# Fitting a nanobody to an NTF2 family protein

A leucine near the target's N-terminus sat among side chains from the starting nanobody's CDR1 and CDR3 loops. It belonged to a nuclear transport factor 2 (NTF2) family protein from Priestia megaterium.

Target sequence: MNYLPLSIGGFFQFANDNNYKNFMGVFTKDAYVFDEKKKIKGIEAIEKWSENAIFNPNVKFKIKNYTEQGDRITVTVEVDGDFDKTDLPSPLLIDHRFKLRSGKIEELICSETKHITS

Starting nanobody: QVQLVESGGGLVQPGGSLRLSCAASGIINVGLIVGWYRQAPGKQRELVARSQYLVPPIYADSVKGRFTISRDNDKSTVYLQMNSLKPEDTAVYYCNIKYLEVEGGGLAESWGQGTQVTVSS

Computed backbone of the complex, before any changes:
């Protein structure tokens, strides 16, 4: 299939649209996010994480690639926004690795995309 | 529930063009996956075009290069531009969206009532 599961597509669509309420609807109640070596568990913590990591800095995503391996889908996105870009690559590429339960995001692991040097 | 209303169908000569519209009502987002399907008499419903935000659209092989799916976020409307129409494009065209309900968080799907497209020489 050449499309993303609805919750994964919604994650990026609602983030880019500043749709805070619908954004939180893509997660299971017991979901967790792993970002910058921190584990963020549960809806309340994830909402605070999204405010700090996505909405307050006006982050916008551009999907570059996605792959499926087992029960996980990895989406590679170009990330831009109102954050300090000192010592960051340009463009900044972040892998978002999703696991779903009943069509909603149960786990999200964010990591900087590894580049194979030319 | 999201209500979908298709329009823009009609009778056209081979080689002509039509633009179908699908307006979604009662919802602040257009939907997560939007698509156009068609069903000719005596045939199964088939996918014509599908679009997902930030993902390249998908087209049936029979319409590639002739049809273009698009959306207008401000009007919660999805379009299908149909160029170089052929008699085999004659069908009822249906709009479909798959979306996440805000309350309850469930996955949902809505279909339009359909609009007739007839390509006749």
């Amino acid at each position: 299939m050449n499309y993303l599961p609805l919750s994964i597509g919604g994650f990026f669509q609602f983030a880019n649209d500043n749709n805070y309420k619908n954004f939180m609807g893509v997660f299971t109640k017991d979901a967790y996010v792993f970002d910058e070596k921190k584990k963020i568990k549960g809806i309340e913590a994830i909402e605070k994480w999204s405010e700090n990591a996505i909405f307050n800095p006006n982050v916008k995503f551009k999907i570059k690639n996605y792959t499926e391996q087992g029960d996980r889908i990895t989406v590679t996105v170009e990330v831009d926004g109102d954050f300090d870009k000192t010592d960051l690559p340009s463009p900044l590429l972040i892998d978002h690795r999703f696991k779903l339960r009943s069509g909603k995001i149960e786990e999200l692991i964010c990591s900087e995309t590894k580049h194979i040097t030319s | 529930q999201v209500q979908l209303v298709e329009s823009g169908g009609g009778l056209v000569q081979p080689g002509g063009s039509l633009r179908l519209s699908c307006a979604a009502s009662g919802i602040i987002n257009v939907g997560l996956i939007v698509g156009w399907y068609r069903q000719a008499p005596g045939k199964q419903r088939e996918l014509v075009a599908r679009s997902q935000y930030l993902v390249p659209p998908i087209y049936a092989d029979s319409v590639k290069g002739r049809f273009t799916i698009s959306r207008d976020n401000d009007k919660s409307t999805v379009y299908l531009q149909m160029n170089s129409l052929k008699p085999e494009d004659t069908a009822v065209y249906y709009c479909n969206i798959k979306y996440l309900e805000v309350e309850g968080g469930g996955l949902a799907e809505s279909w339009g009532q359909g609009t007739q497209v007839t390509v006749s020489s």

That leucine was target L6. Residues are numbered sequentially along each chain, not by an antibody scheme. A script made each variant by swapping residues in the template, the best design up to that point, so every swap refers to the nanobody. However plausible, the structures and binding effects here were all computed, not measured.

Variant 1. Together, L54G, K98Y and G104P were predicted to be detrimental to binding, relative to the starting template. Binder L54 had rested against target I63 and binder K98 against target L6, while binder G104 had no steady partner. The variant could not be placed reliably on the target, so no single swap could be blamed.

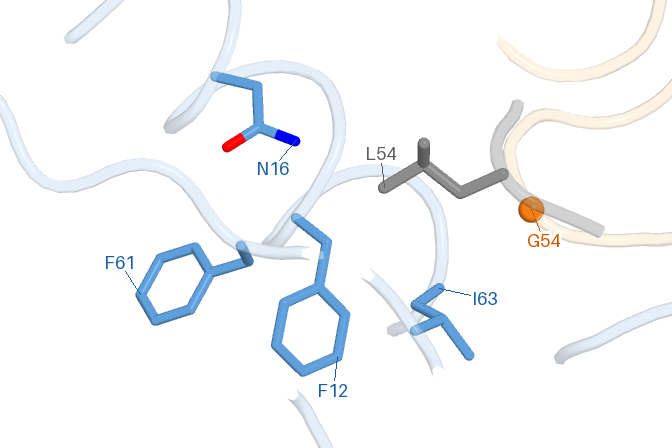
L54G near target F12, N16, F61 and I63, with the old side chain gray, the new one orange and target residues blue. Throughout, dashed lines are the polar contacts of just the one model drawn; the text counts only contacts that most of the models share.

Variant 2. My guess from the modelling was that L54Q greatly strengthened binding. This CDR2 glutamine kept leucine's contact with target I63 and added hydrogen bonds to the backbone of target F61 and I63. A side-chain amide can both donate and accept hydrogen bonds, which probably suited the available backbone groups of this strand. The variant became the template.

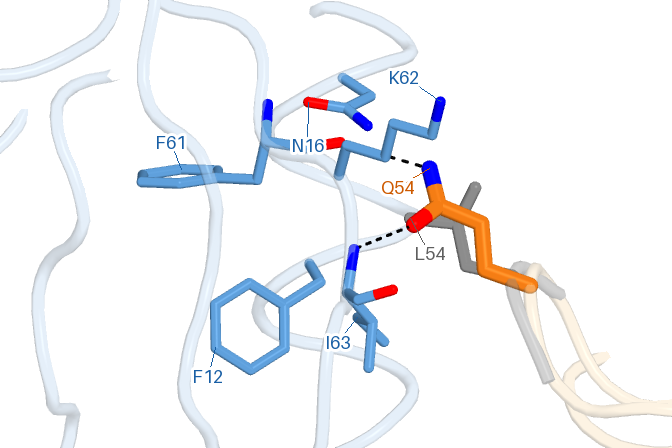
L54Q beside target F61, K62 and I63.

Variant 3. Following V102L, the modelled complex was about equally stable. In CDR3, valine had touched target K21, and the longer leucine reached N22 as well. The extra reach brought no clear benefit, and the template stayed.

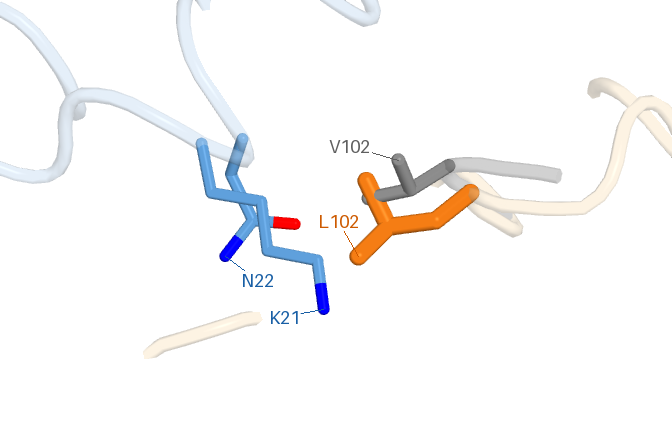
V102L with target K21 and N22.

Variant 4. The combination of G31A, V102L and L107V was predicted to benefit binding relative to the template. Binder A31 kept the backbone hydrogen bond to target Q13, and position 102 moved from target K21 to N22 and G25. Binder V107 stayed against target L6, while binder K98 eased away from it. Since V102L alone had been neutral, the other swaps or their combination probably mattered. All three were carried forward.

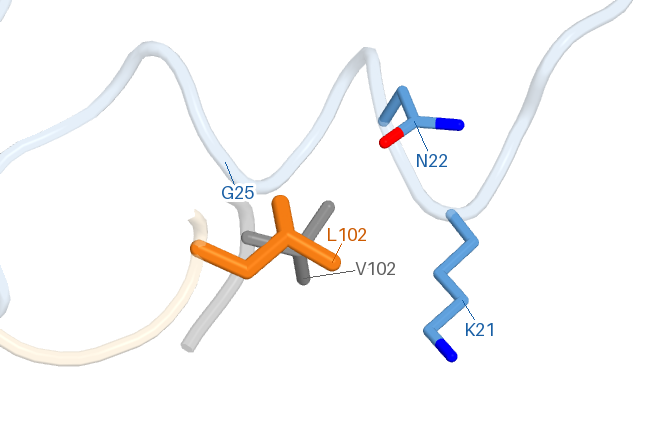
V102L near target K21, N22 and G25.

Variant 5. My reading of the prediction was that V107W left binding about unchanged. Tryptophan kept valine's contact with target L6, reached S7 and hydrogen-bonded to the backbone of target G103. Contacts shifted elsewhere too, with binder L100 trading target S7 for G25. A busier interface was not a better one, and the swap was dropped.

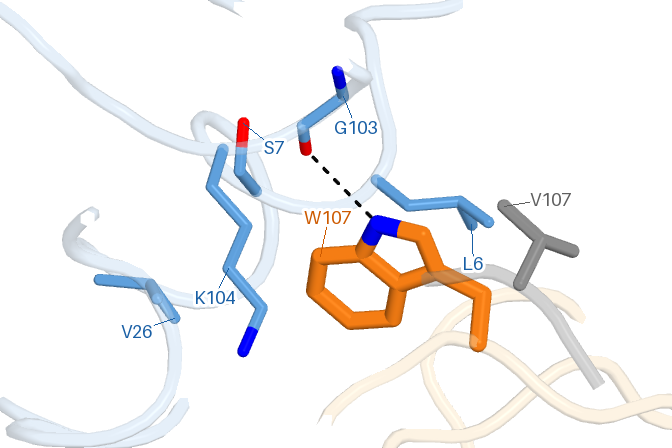
V107W among target L6, S7, V26, G103 and K104.

Variant 6. Following Q54A, the complex was predicted to be far less stable. Alanine still touched target I63, but its methyl group could not replace the hydrogen bonds to the F61 and I63 backbone. That pointed to the amide as the source of glutamine's advantage.

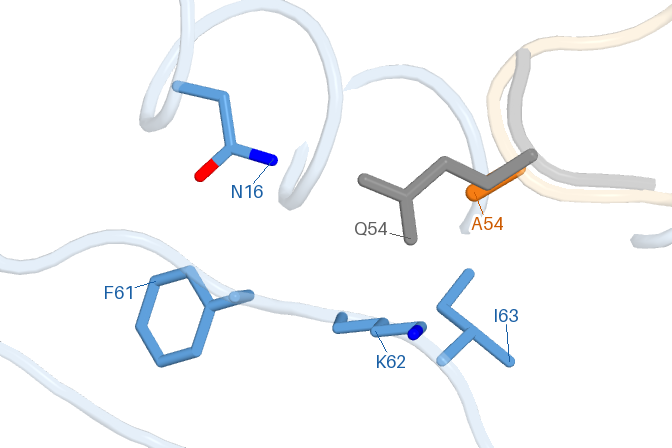
Q54A beside target N16, F61, K62 and I63.

Variant 7. Relative to the template, I58N was expected to be roughly neutral for binding. The CDR2 isoleucine had leaned on target N2, which asparagine only grazed, and binder K98 regained its contact with target L6. The packing against N2 seemed to matter little. The template kept I58.

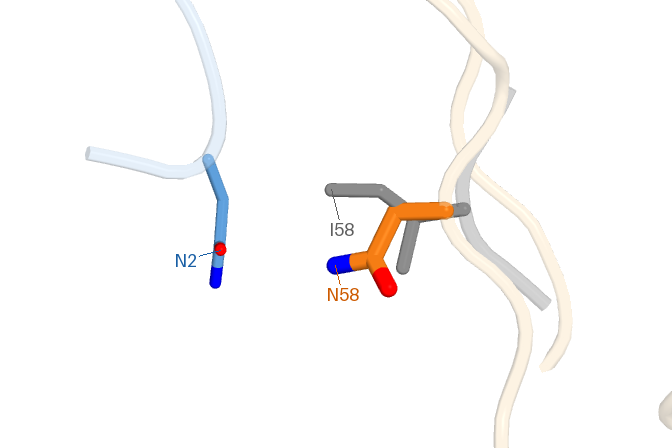
I58N next to target N2.

Variant 8. I gathered from the model that I33G, Q52I and I58D together weakened binding severely. Binder I33 had covered target Y3 and L6, whereas glycine scarcely reached L6. Binder I52 touched target Y3 but lost glutamine's packing and hydrogen bond at target L4, and binder D58 only brushed target M1 and N2. Any of these losses around the N-terminus could have contributed.

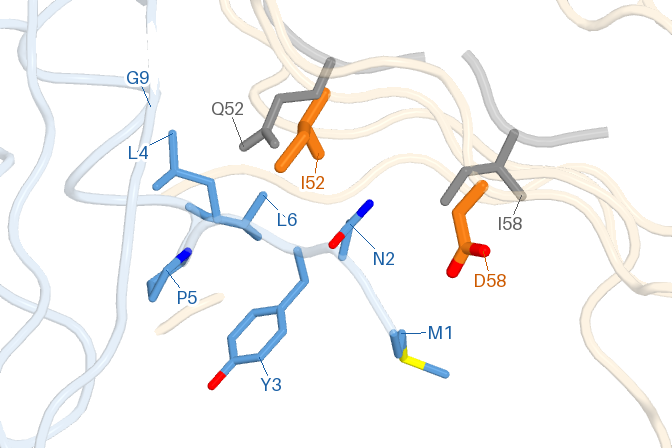
Q52I and I58D along target M1 through L6.

Variant 9. After V30A, Q54K and L100M, the computed complex was much less stable. In the template, binder V30 had skimmed target F14 and N22, Q54 had bonded to the target strand, and L100 had lain against target L6 and S7. No dependable binding geometry emerged for the variant. Losing the glutamine was a plausible cause, though it was not isolated here.

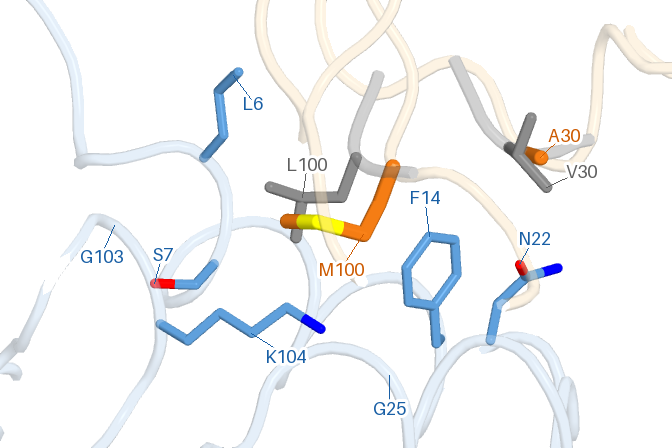
L100M and V30A near target L6, S7, F14 and N22.

Variant 10. Q54I was predicted to be highly detrimental compared with the template. Isoleucine preserved the contact with target I63 but offered the strand no hydrogen bonds. Like leucine and alanine before it, it suggested that nonpolar contact could not substitute for the amide.

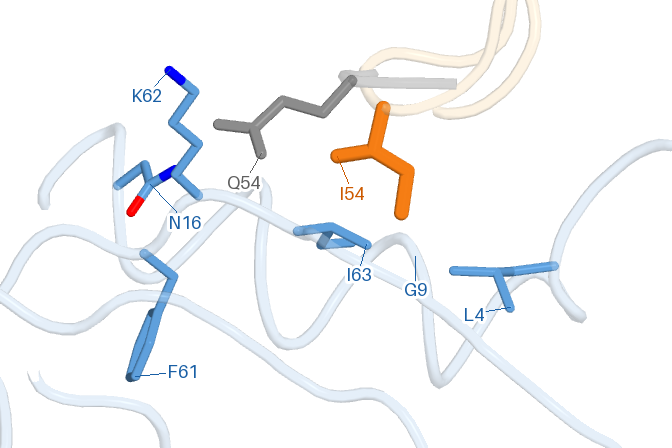
Q54I with target N16, F61, K62 and I63.

Variant 11. My guess, based on the computation, was that L100N weakened binding. The CDR3 leucine had nestled against target L6 and S7, while asparagine made only glancing contact with target N22, G25 and V26. A shorter, polar side chain probably covered this partly hydrophobic surface less well.

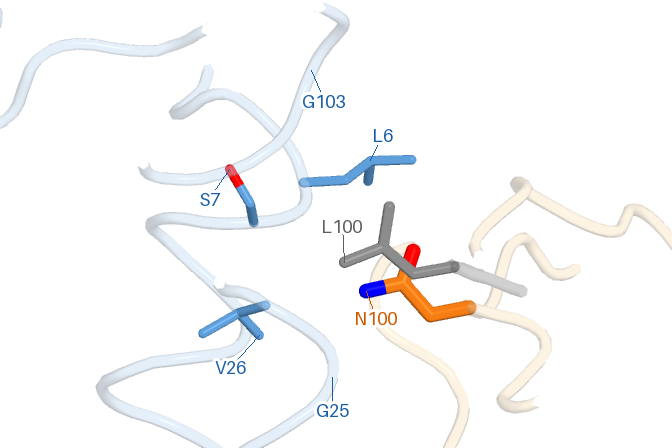
L100N among target L6, S7, G25 and V26.

Variant 12. Following Q52L, the predicted complex was far less stable. The CDR2 glutamine had lain against target L4 and hydrogen-bonded to its backbone. A leucine side chain cannot make that bond, a likely explanation, although the variant's placement was too uncertain to show new contacts.

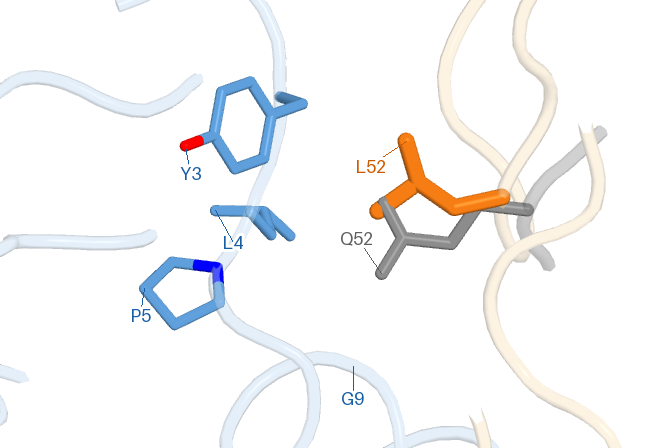
Q52L beside target Y3, L4, P5 and G9.

Variant 13. Relative to the template, I33W was expected to harm binding. Tryptophan touched target Y3 and L6 just as the CDR1 isoleucine had, so the contacts did not explain the decline. The bulky ring may have fitted that space less comfortably.

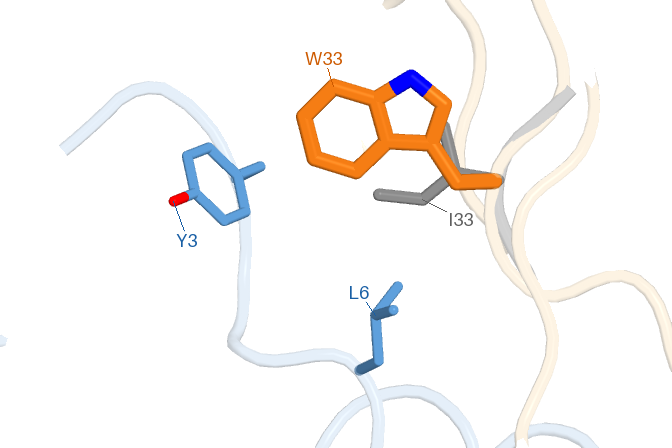
I33W with target Y3 and L6.

Variant 14. I took the prediction to mean that Q52K sharply weakened binding. No trustworthy arrangement replaced the one in which glutamine held the backbone of target L4. Lysine can donate hydrogen bonds, but it is longer and charged, so polarity alone was apparently not enough.

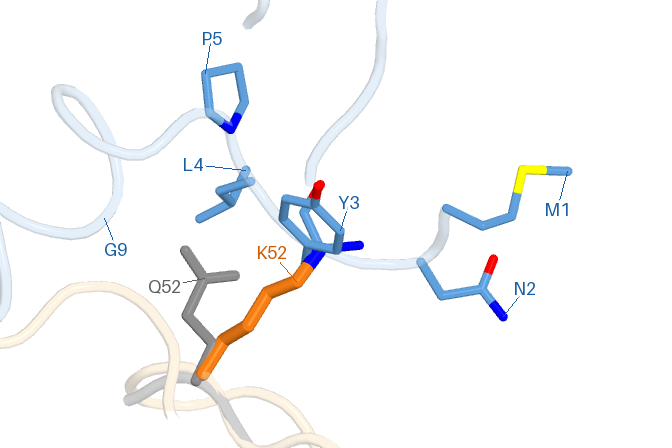
Q52K, laid onto the earlier design's pose, near target N2, Y3, L4 and P5.

Variant 15. After K98R, the modelled complex was about as stable as before. The CDR3 lysine had only grazed target L6, and arginine lightly brushed both Y3 and L6. Exchanging one long, positive side chain for another seemed to change little, and K98 stayed.

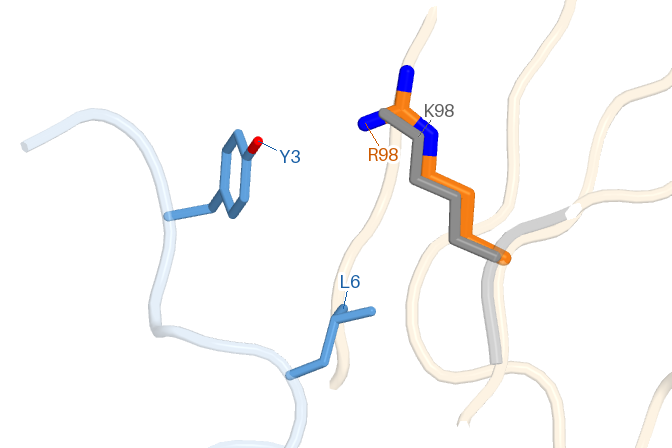
K98R near target Y3 and L6.

Variant 16. Q52F was predicted to be very damaging to binding relative to the template. The ring spread across target Y3, L4, L6 and G9, but the hydrogen bond to the L4 backbone disappeared, as did binder R50's contact with target Y3. Broader packing apparently could not make up for those losses.

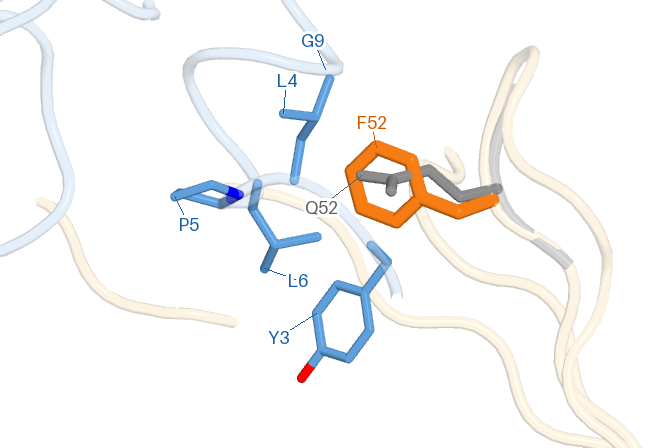
Q52F among target Y3, L4, P5, L6 and G9.

Variant 17. My guess from the model was that V107D strengthened binding. Aspartate touched target L6 as valine had, while binder L32 gained a contact with target Q13 and binder K98 settled back onto L6. A charged group is no natural partner for leucine, so the benefit may have been indirect, perhaps through the positioning of CDR3. This variant became the template.

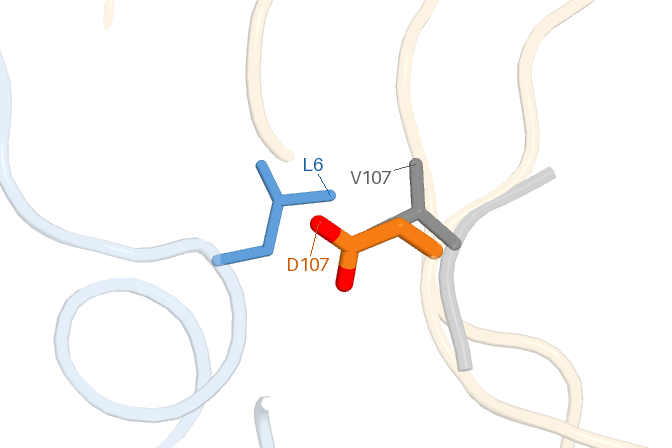
V107D next to target L6.

Variant 18. Following D107Q, the computed complex was about equally stable. Glutamine kept the contact with target L6, suggesting that a neutral polar side chain could serve here as well as a negative one. The template retained D107.

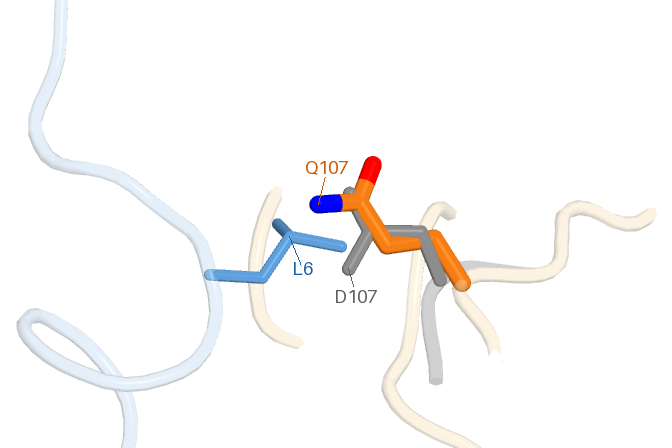
D107Q beside target L6.

The best design overall was variant 17, carrying G31A, L54Q, V102L and L107D relative to the start. It was predicted to bind far better than the starting nanobody, and its interface was modelled with confidence.

Final nanobody: QVQLVESGGGLVQPGGSLRLSCAASGIINVALIVGWYRQAPGKQRELVARSQYQVPPIYADSVKGRFTISRDNDKSTVYLQMNSLKPEDTAVYYCNIKYLELEGGGDAESWGQGTQVTVSS

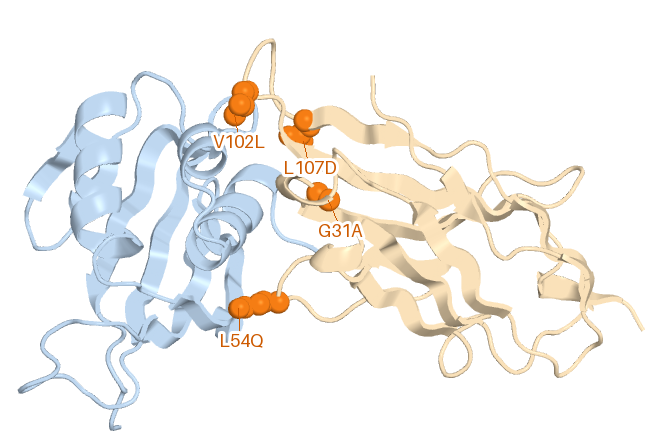
The final complex, with the target pale blue, the binder pale orange and side chains that differ from the start as orange spheres.

For this target, the predictions favored above all two CDR2 glutamines that reached the target's backbone: binder Q52 at target L4, and binder Q54 at target F61 and I63. Every single swap away from either was expected to cost a great deal. Between them, binder Y53 met target F12, Q13 and N16, although its importance was never tested.

Around target L6, the predictions favored medium-sized aliphatic side chains, with binder I33 preferred to tryptophan and L100 to asparagine, alongside the untested L32. Binder position 107 did best with polar aspartate or glutamine, while 58, 98 and 102 tolerated the single swaps tried. The changes to avoid, by these predictions, were a bulky ring at 33, a short polar residue at 100, and especially giving up either glutamine's hydrogen bonding, even for wider hydrophobic contact.